# Reading a minibinder's interface with a Rieske protein

A phenylalanine on a strand was the most distinctive residue of this site, a large aromatic ring among mostly small or charged neighbours. It belonged to the target, a Rieske (2Fe-2S) protein from a Leptospiraceae bacterium, and the binder facing it was a three-helix design of 69 residues.

Target sequence, possibly a single domain: MPVISNHQANTPSSTRFLYETPVDICLEEPLKAGDSKALVVELPEPPNGDRTDRAFFYRLSSGEVVGYFNRCTHVSVPLNFDDDRFLDAAGFVMCRLHGARYELETGRVCLGPAMGNLTRVLFEERSGVLRVLGWERVR

Starting binder: DELRREQKEIIVRVYKRAGYSDDEIARTYGELLKEYAIAQGMTPEEFEKFAREEMAILKEVLREYRERQ

In silico complex, binder last:
């Protein structure tokens, strides 16, 4: 069954972007629940207006996969650059520059200045492929 | 403030899922608040006020979590 990450799309003020052509990411190895190292990919047409930006994916203990852009929503800086590890010891997604914390399962901010949640990647998962459809920002 | 309380409910949920006891949560979150305050450039007075407010909400959320169990 493909993983559809837009179930939260009943939020009325969402900004959603869909690629004209989905981006297929072929996995060399399955994503493993509990792995501290994320799958990191470059995606086109990111929400910050750059030509490309990095997104990271983790498999949850539930078996579901989540993906977010590597951007702190305080000042639009990368959460992390250089080791593909986005979680602190307790499992929060963290901004290493500003100390903001986000819930991995939802991308919701739980410690930080008043600002939005992480930008969620919209994708489907099938047989070793992540098919990225776009992204969604909740304002 | 309702948003701030919701955020502490997330904090407690994540720590509980990771297996932390109530005492561990209070200590570890206090350390996390110090890291956060440094990253934000808070003065000692700003940090003390911020931490007091955060810990008060956290303790209330922890108490309610225990009572639901």
């Amino acid at each position: 069954m493909p993983v559809i990450s837009n179930h939260q799309a009943n939020t009325p003020s969402s900004t959603r972007f869909l690629y004209e052509t989905p981006v297929d990411i072929c996995l060399e190895e399955p994503l493993k629940a509990g792995d501290s190292k994320a799958l990191v990919v470059e995606l086109p047409e990111p929400p910050n207006g750059d030509r490309t930006d990095r997104a990271f994916f983790y498999r949850l203990s539930s078996g579901e996969v989540v993906g977010y852009f590597n951007r702190c929503t305080h000042v639009s800086v990368p959460l992390n650059f250089d080791d593909d590890r986005f979680l602190d010891a307790a499992g929060f997604v963290m901004c290493r520059l500003h100390g903001a914390r986000y819930e991995l399962e939802t991308g919701r901010v739980c410690l930080g200045p008043a600002m939005g949640n992480l930008t969620r990647v919209l994708f489907e998962e099938r047989s070793g492929v992540l098919r990225v459809l776009g992204w969604e920002r909740v304002r | 403030d309702e948003l701030r309380r919701e955020q502490k409910e997330i904090i407690v949920r994540v720590y509980k899922r990771a297996g932390y006891s109530d005492d561990e949560i209070a200590r570890t979150y206090g350390e996390l608040l110090k890291e956060y305050a440094i990253a934000q450039g808070m003065t000692p007075e700003e940090f003390e006020k911020f931490a007091r407010e955060e810990m008060a909400i956290l303790k209330e959320v922890l108490r309610e979590y225990r009572e639901r169990q």

Every structure and effect described here was computed by prediction, and none was measured.

From the binder's first helix, Ile11, Val14 and Tyr15 gathered around that ring, target Phe92, while Gln7, Ile10 and Ile11 covered target Cys110. Binder Glu6, Arg13 and Arg17 formed salt bridges with target Arg108, Glu103 and Glu105, respectively. The second helix lay across target His98, Arg101 and Leu111. Each trial added mutations to the baseline, meaning the best design so far.

## Trial 1: E6A/R13D

Modelled with the target, the E6A/R13D variant seemed a far weaker binder than the starting design. Alanine removed the charge that binder Glu6 had offered target Arg108, and aspartate at position 13 put an acid where arginine had paired with target Glu103. No reliable binding arrangement emerged. Lost attraction and new repulsion were both plausible causes, and the starting design remained the baseline.

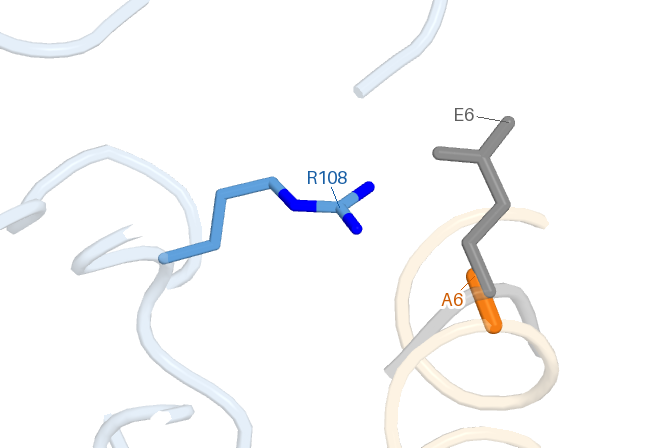
E6A near target Arg108, with the old side chain in gray, the new one in orange and the target in blue. In every panel, a dashed line is a polar contact in that particular model; some don't hold up in repeat predictions, and the text doesn't count them.

## Trial 2: R13A/A39E

Predicted binding for R13A/A39E was far worse than the baseline's, and the pair was dropped. Binder position 13 again lost its charge for target Glu103. On the second helix, the small Ala39, which had rested against target His98, became a longer, acidic residue. Crowding may have compounded the missing bridge, but the complex was too uncertain to show it.

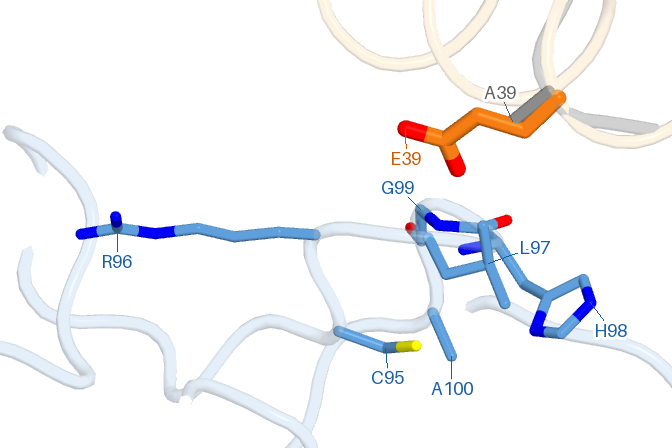
A39E laid onto the earlier design's pose, beside target Cys95 through Ala100.

## Trial 3: A18Y/Y36W

With A18Y/Y36W, predicted binding suffered badly, and neither mutation was kept. Binder Ala18 had touched target Ala90, while binder Tyr36 had lain over target Gly99, Leu111 and Gly112. Alanine and glycine let a partner approach closely, so the larger replacements may have lacked room. The variant could not be placed with confidence.

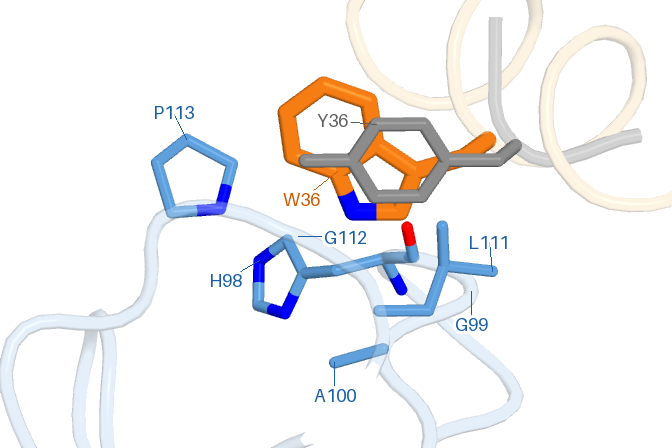
Y36W among target His98, Gly99, Ala100, Leu111, Gly112 and Pro113.

## Trial 4: T28D/Q40N

In the T28D/Q40N variant, the predicted association with the target was stronger than in the baseline. Both mutations lay on the binder's second helix. Asn40 kept the hydrogen bond that Gln40 had made to the backbone of target His98, and position 28 had no consistent contact before or after.

A shorter amide has less flexibility to lose on binding, which might have helped, but the contacts did not reveal which mutation mattered. Both entered the new baseline.

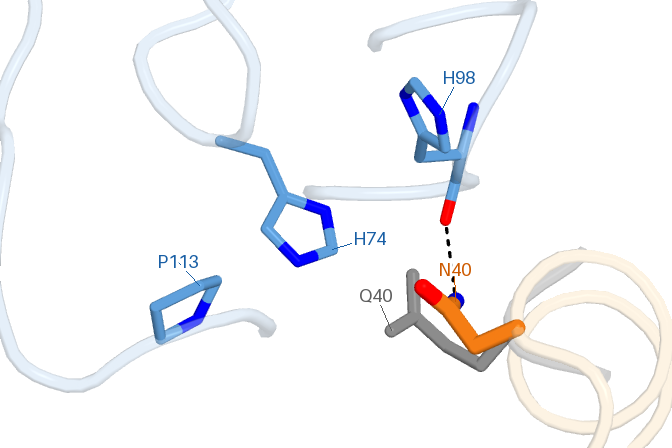
Q40N with target His74, His98 and Pro113.

## Trial 5: R17K/R68A

In short, R17K/R68A was predicted to bind better. In the baseline, binder Arg17 had bridged both target Glu103 and Glu105, whereas Lys17 paired with Glu105 alone. Position 68, on the third helix, had no lasting contact in either form. Elsewhere, binder Tyr36 gained contact with target Ala100, and binder Leu32 lost contact with target Leu111.

Lysine may have allowed a tidier pairing of charges, leaving Glu103 to binder Arg13, although its effect was not isolated. Both mutations were carried forward alongside T28D/Q40N.

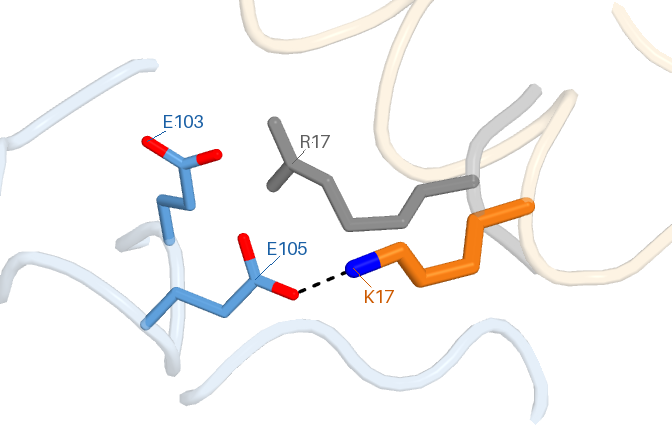
R17K with target Glu103 and Glu105.

## Trial 6: I11M/V61A

The computed verdict on I11M/V61A was a loss of binding strength, so the baseline stood. Binder Met11 touched target Phe92 and Cys110, just as Ile11 had, and position 61 on the third helix made no steady contact either way. The contacts therefore left the loss unexplained. Flexible methionine may have fitted less snugly than branched isoleucine, or Ala61 may have loosened the binder's own packing.

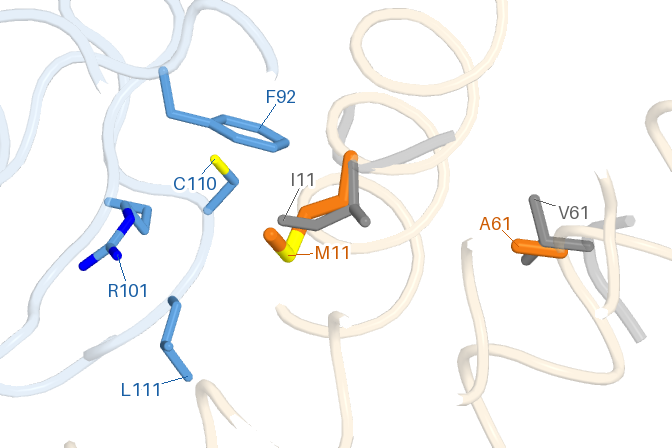
I11M/V61A with target Phe92, Arg101, Cys110 and Leu111.

## Trial 7: I11M/I57A

The modelled I11M/I57A variant appeared to be a much weaker binder and was set aside. Methionine again replaced the binder isoleucine that had met target Phe92 and Cys110, but now no dependable complex formed. Binder Ile57 had made no regular target contact, so trimming it may have removed support that the third helix gave the fold.

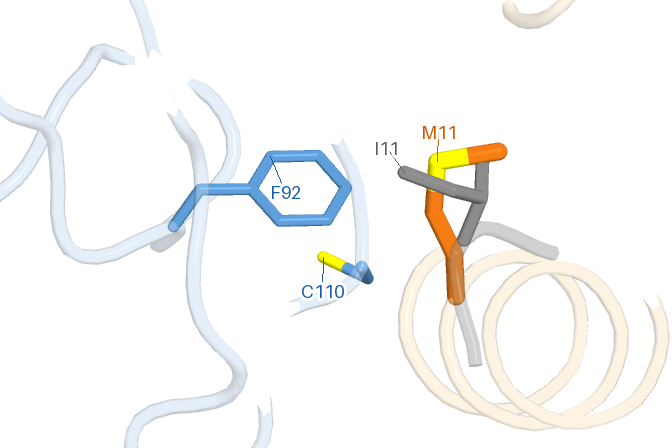
I11M superimposed on the earlier design's pose, with target Phe92 and Cys110.

## Trial 8: D1S/I11M

Binding of D1S/I11M was expected to be far worse than that of the baseline, which was retained. Asp1, at the binder's tip, had no stable target partner, and the variant's placement was too doubtful to tell whether Met11 still reached target Phe92 and Cys110. Three losses with different companions cast suspicion on I11M, although it was never tested alone.

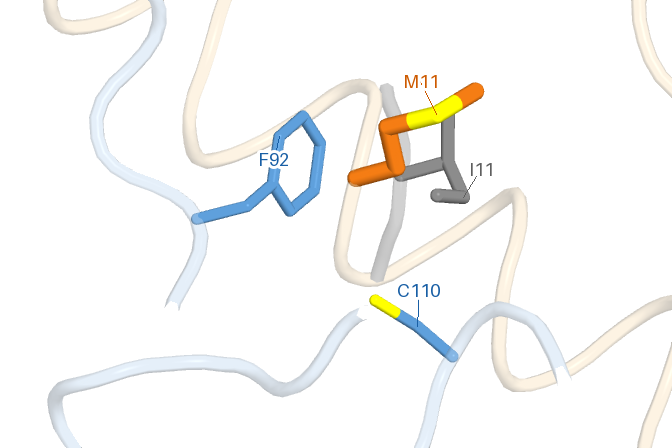
I11M overlaid on the earlier design's pose, next to target Phe92 and Cys110.

## Trial 9: Y20F/Y36F

As for Y20F/Y36F, predicted binding suffered, and both tyrosines stayed. Each mutation removed a hydroxyl and preserved a ring. In the loop after the binder's first helix, Phe20 still touched target Ala90. Binder Phe36 kept target Gly99, Leu111 and Gly112 but exchanged Ala100 for Pro113. One or both hydroxyls may have helped seat the rings or suited a partly exposed position.

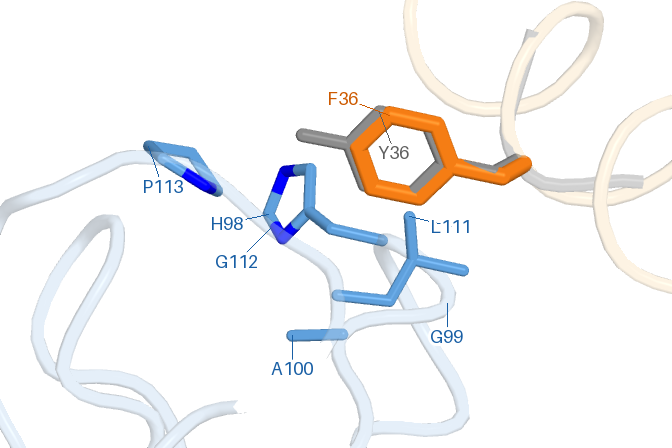
Y36F with target His98 through Ala100 and Leu111 through Pro113.

## Trial 10: Y20K/E45D

In the Y20K/E45D variant, the modelled hold on the target was weaker, and the baseline was unchanged. Binder Lys20 gave up the tyrosine's contact with target Ala90, while position 45 on the third helix remained without a steady partner. Binder Leu32 gained contacts with target Phe92 and Leu111, and binder Leu33 settled against Leu111. These additions apparently fell short of compensating, a reminder that more contacts need not mean a better interface.

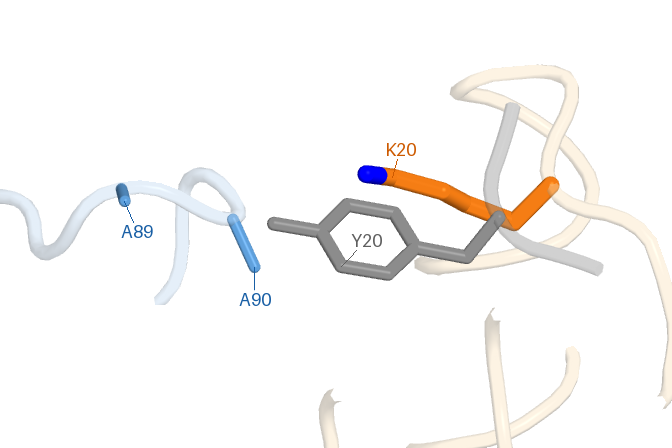
Y20K beside target Ala89 and Ala90.

## Trial 11: I10N/F50I

Put briefly, I10N/F50I gave far worse predicted binding and was discarded. Binder Ile10 had nestled against target Glu103, Arg108 and Cys110, while Phe50 on the binder's third helix had only grazed target Leu111. No trustworthy arrangement was found. Polar asparagine was probably a poor match for the cysteine and the carbon stems of the charged residues, though losing the Phe50 ring could also have disturbed the fold.

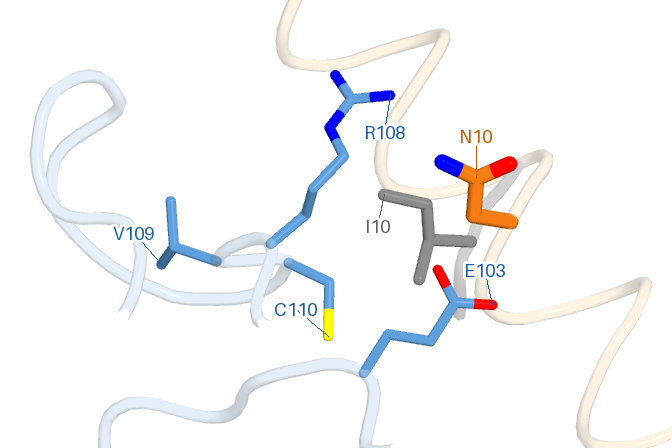
I10N laid onto the earlier design's pose, with target Glu103, Arg108, Val109 and Cys110.

## Trial 12: R13K/L33D

The prediction for R13K/L33D was a large loss in binding, and the pair went no further. Lysine preserved the charge of binder Arg13 but lacked the reach and forked tip available for bridging to target Glu103. Binder Leu33 had only brushed target Leu111, yet an aspartate there could have destabilized the second helix or buried a charge. With the binder's position unresolved, neither explanation could be confirmed.

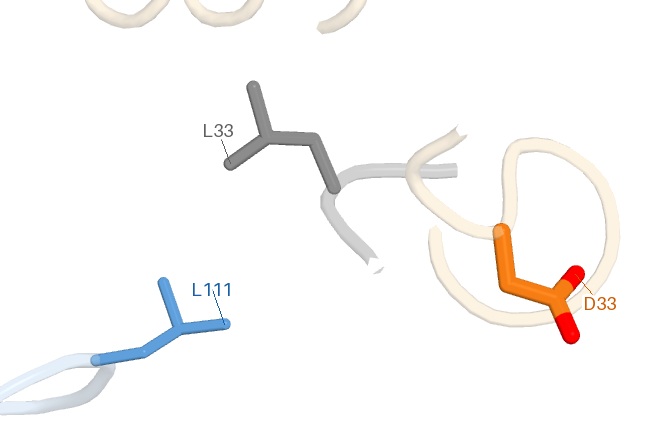
L33D superimposed on the earlier design's pose, near target Leu111.

## Trial 13: Q7I/E45L

In the modelled complex, Q7I/E45L looked like a far weaker binder, and it was not adopted. The baseline's Gln7 had both touched target Cys110 and hydrogen-bonded to the backbone of target Gly112. Ile7 kept the first contact but had no amide for the second. The binder shifted, and its Ile10 parted from Cys110. Since position 45 made no steady contact in either form, the lost hydrogen bond was the more direct explanation, though unproven.

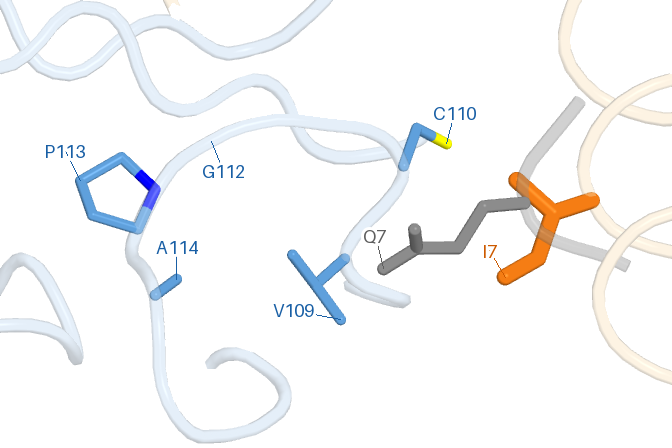
Q7I with target Val109, Cys110, Gly112, Pro113 and Ala114.

## Trial 14: Q7L/F50L

Computed binding for Q7L/F50L fell far below that of the baseline, which stayed in place. The binder adopted a different orientation, in which Leu7 held neither target Cys110 nor Gly112, and position 50 lost its faint contact with target Leu111. A second nonpolar replacement for Gln7 had thus coincided with displacement, suggesting that the amide helped align the first helix.

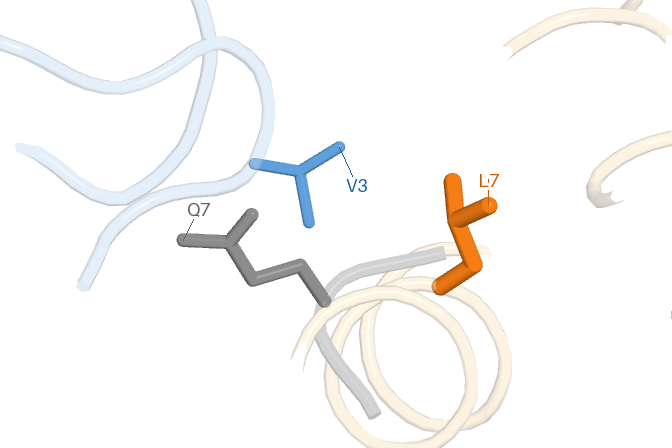
Q7L with the old binder laid onto the new pose, near target Val3.

## Trial 15: Y20F/F50L

For Y20F/F50L, binding was predicted to suffer, and neither change was retained. Binder Phe20 maintained contact with target Ala90, but Leu50 no longer reached target Leu111, and binder Tyr36 lost target Ala100. Either the missing hydroxyl or the smaller residue at position 50 could have been responsible. The loss was milder than with Q7L/F50L, which suggested that Q7L had contributed to that steeper decline.

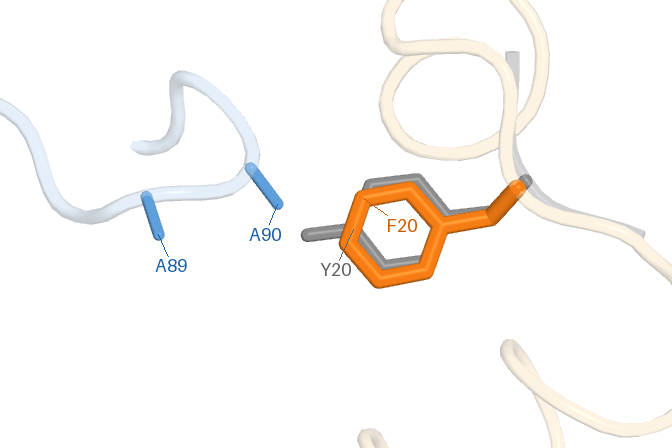
Y20F beside target Ala89 and Ala90.

## Trial 16: R4Q/R13I

In the R4Q/R13I variant, the expected grip on the target was far weaker, so the baseline held. Arg4, on the binder's first helix, had no regular target partner, whereas isoleucine could not reproduce the salt bridge from binder Arg13 to target Glu103. As with aspartate, alanine and lysine at position 13, no convincing complex emerged. That pattern implied a need for arginine itself, although each replacement came with a second mutation.

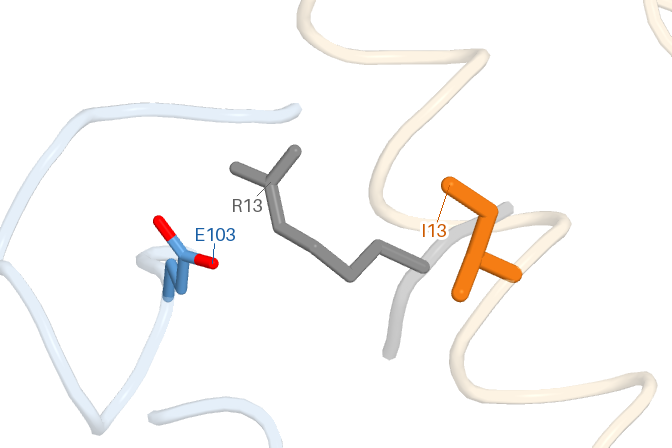
R13I with target Glu103.

## Trial 17: Y15M/E53N

The computed result for Y15M/E53N was a large loss in binding, and the pair was rejected. Binder Met15 still met target Ala90 and Phe92, and position 53 on the third helix had no steady contact before or after. However, the binder moved, separating its Lys17 from target Glu105 and its Leu32 from target Arg101. The rigid tyrosine ring may have braced the interface better than methionine, though an indirect effect of Asn53 remained possible.

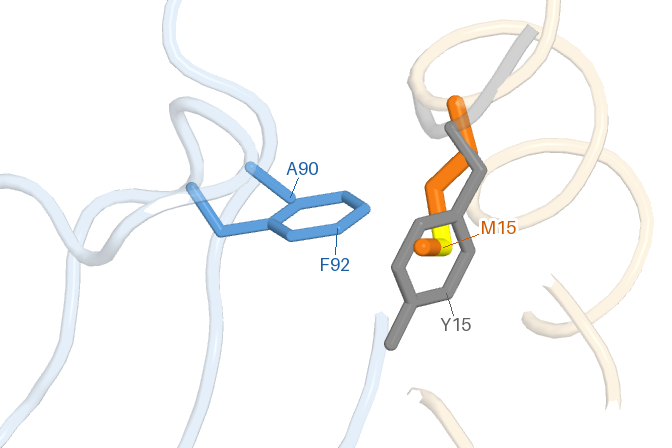
Y15M with target Ala90 and Phe92.

## The best design

The best design carried R17K/T28D/Q40N/R68A, from trials 4 and 5. It was predicted to bind far better than the start, with a confidently modelled interface.

Final binder: DELRREQKEIIVRVYKKAGYSDDEIARDYGELLKEYAIANGMTPEEFEKFAREEMAILKEVLREYREAQ

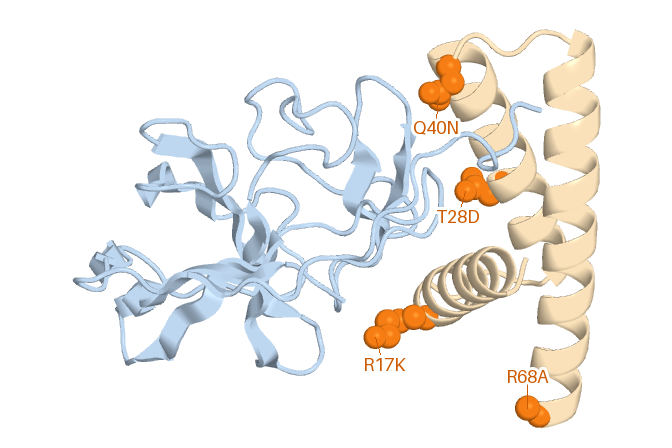
The whole final complex, with the target in pale blue, the binder in pale orange and the side chains that differ from the start as orange spheres.

## What this target wanted from a binder

Because mutations came in pairs, preferences at single positions remained inferences. At the centre, the predictions favored branched nonpolar residues at binder positions 10 and 11 and a tyrosine at 15, joining Val14 to cover target Cys110 and Phe92. Binder Tyr20 suited target Ala90, and binder Tyr36 suited the surface around target Gly99 and Gly112.

Around that centre, they favored binder Arg13 opposite target Glu103 and binder Lys17 opposite target Glu105, with binder Glu6 and Glu35 answering target Arg108 and Arg101. Two binder amides, Gln7 and Asn40, reached the target backbone at Gly112 and His98.

The predictions went against variants that replaced binder Arg13, made position 7 nonpolar, put methionine at 11 or 15, made 10 or 33 polar, exchanged the tyrosines at 20 or 36, or enlarged the alanines at 18 or 39. They also favored leaving Phe50, Ile57 and Val61 intact, perhaps because these nonpolar residues of the third helix supported the two helices that met the target.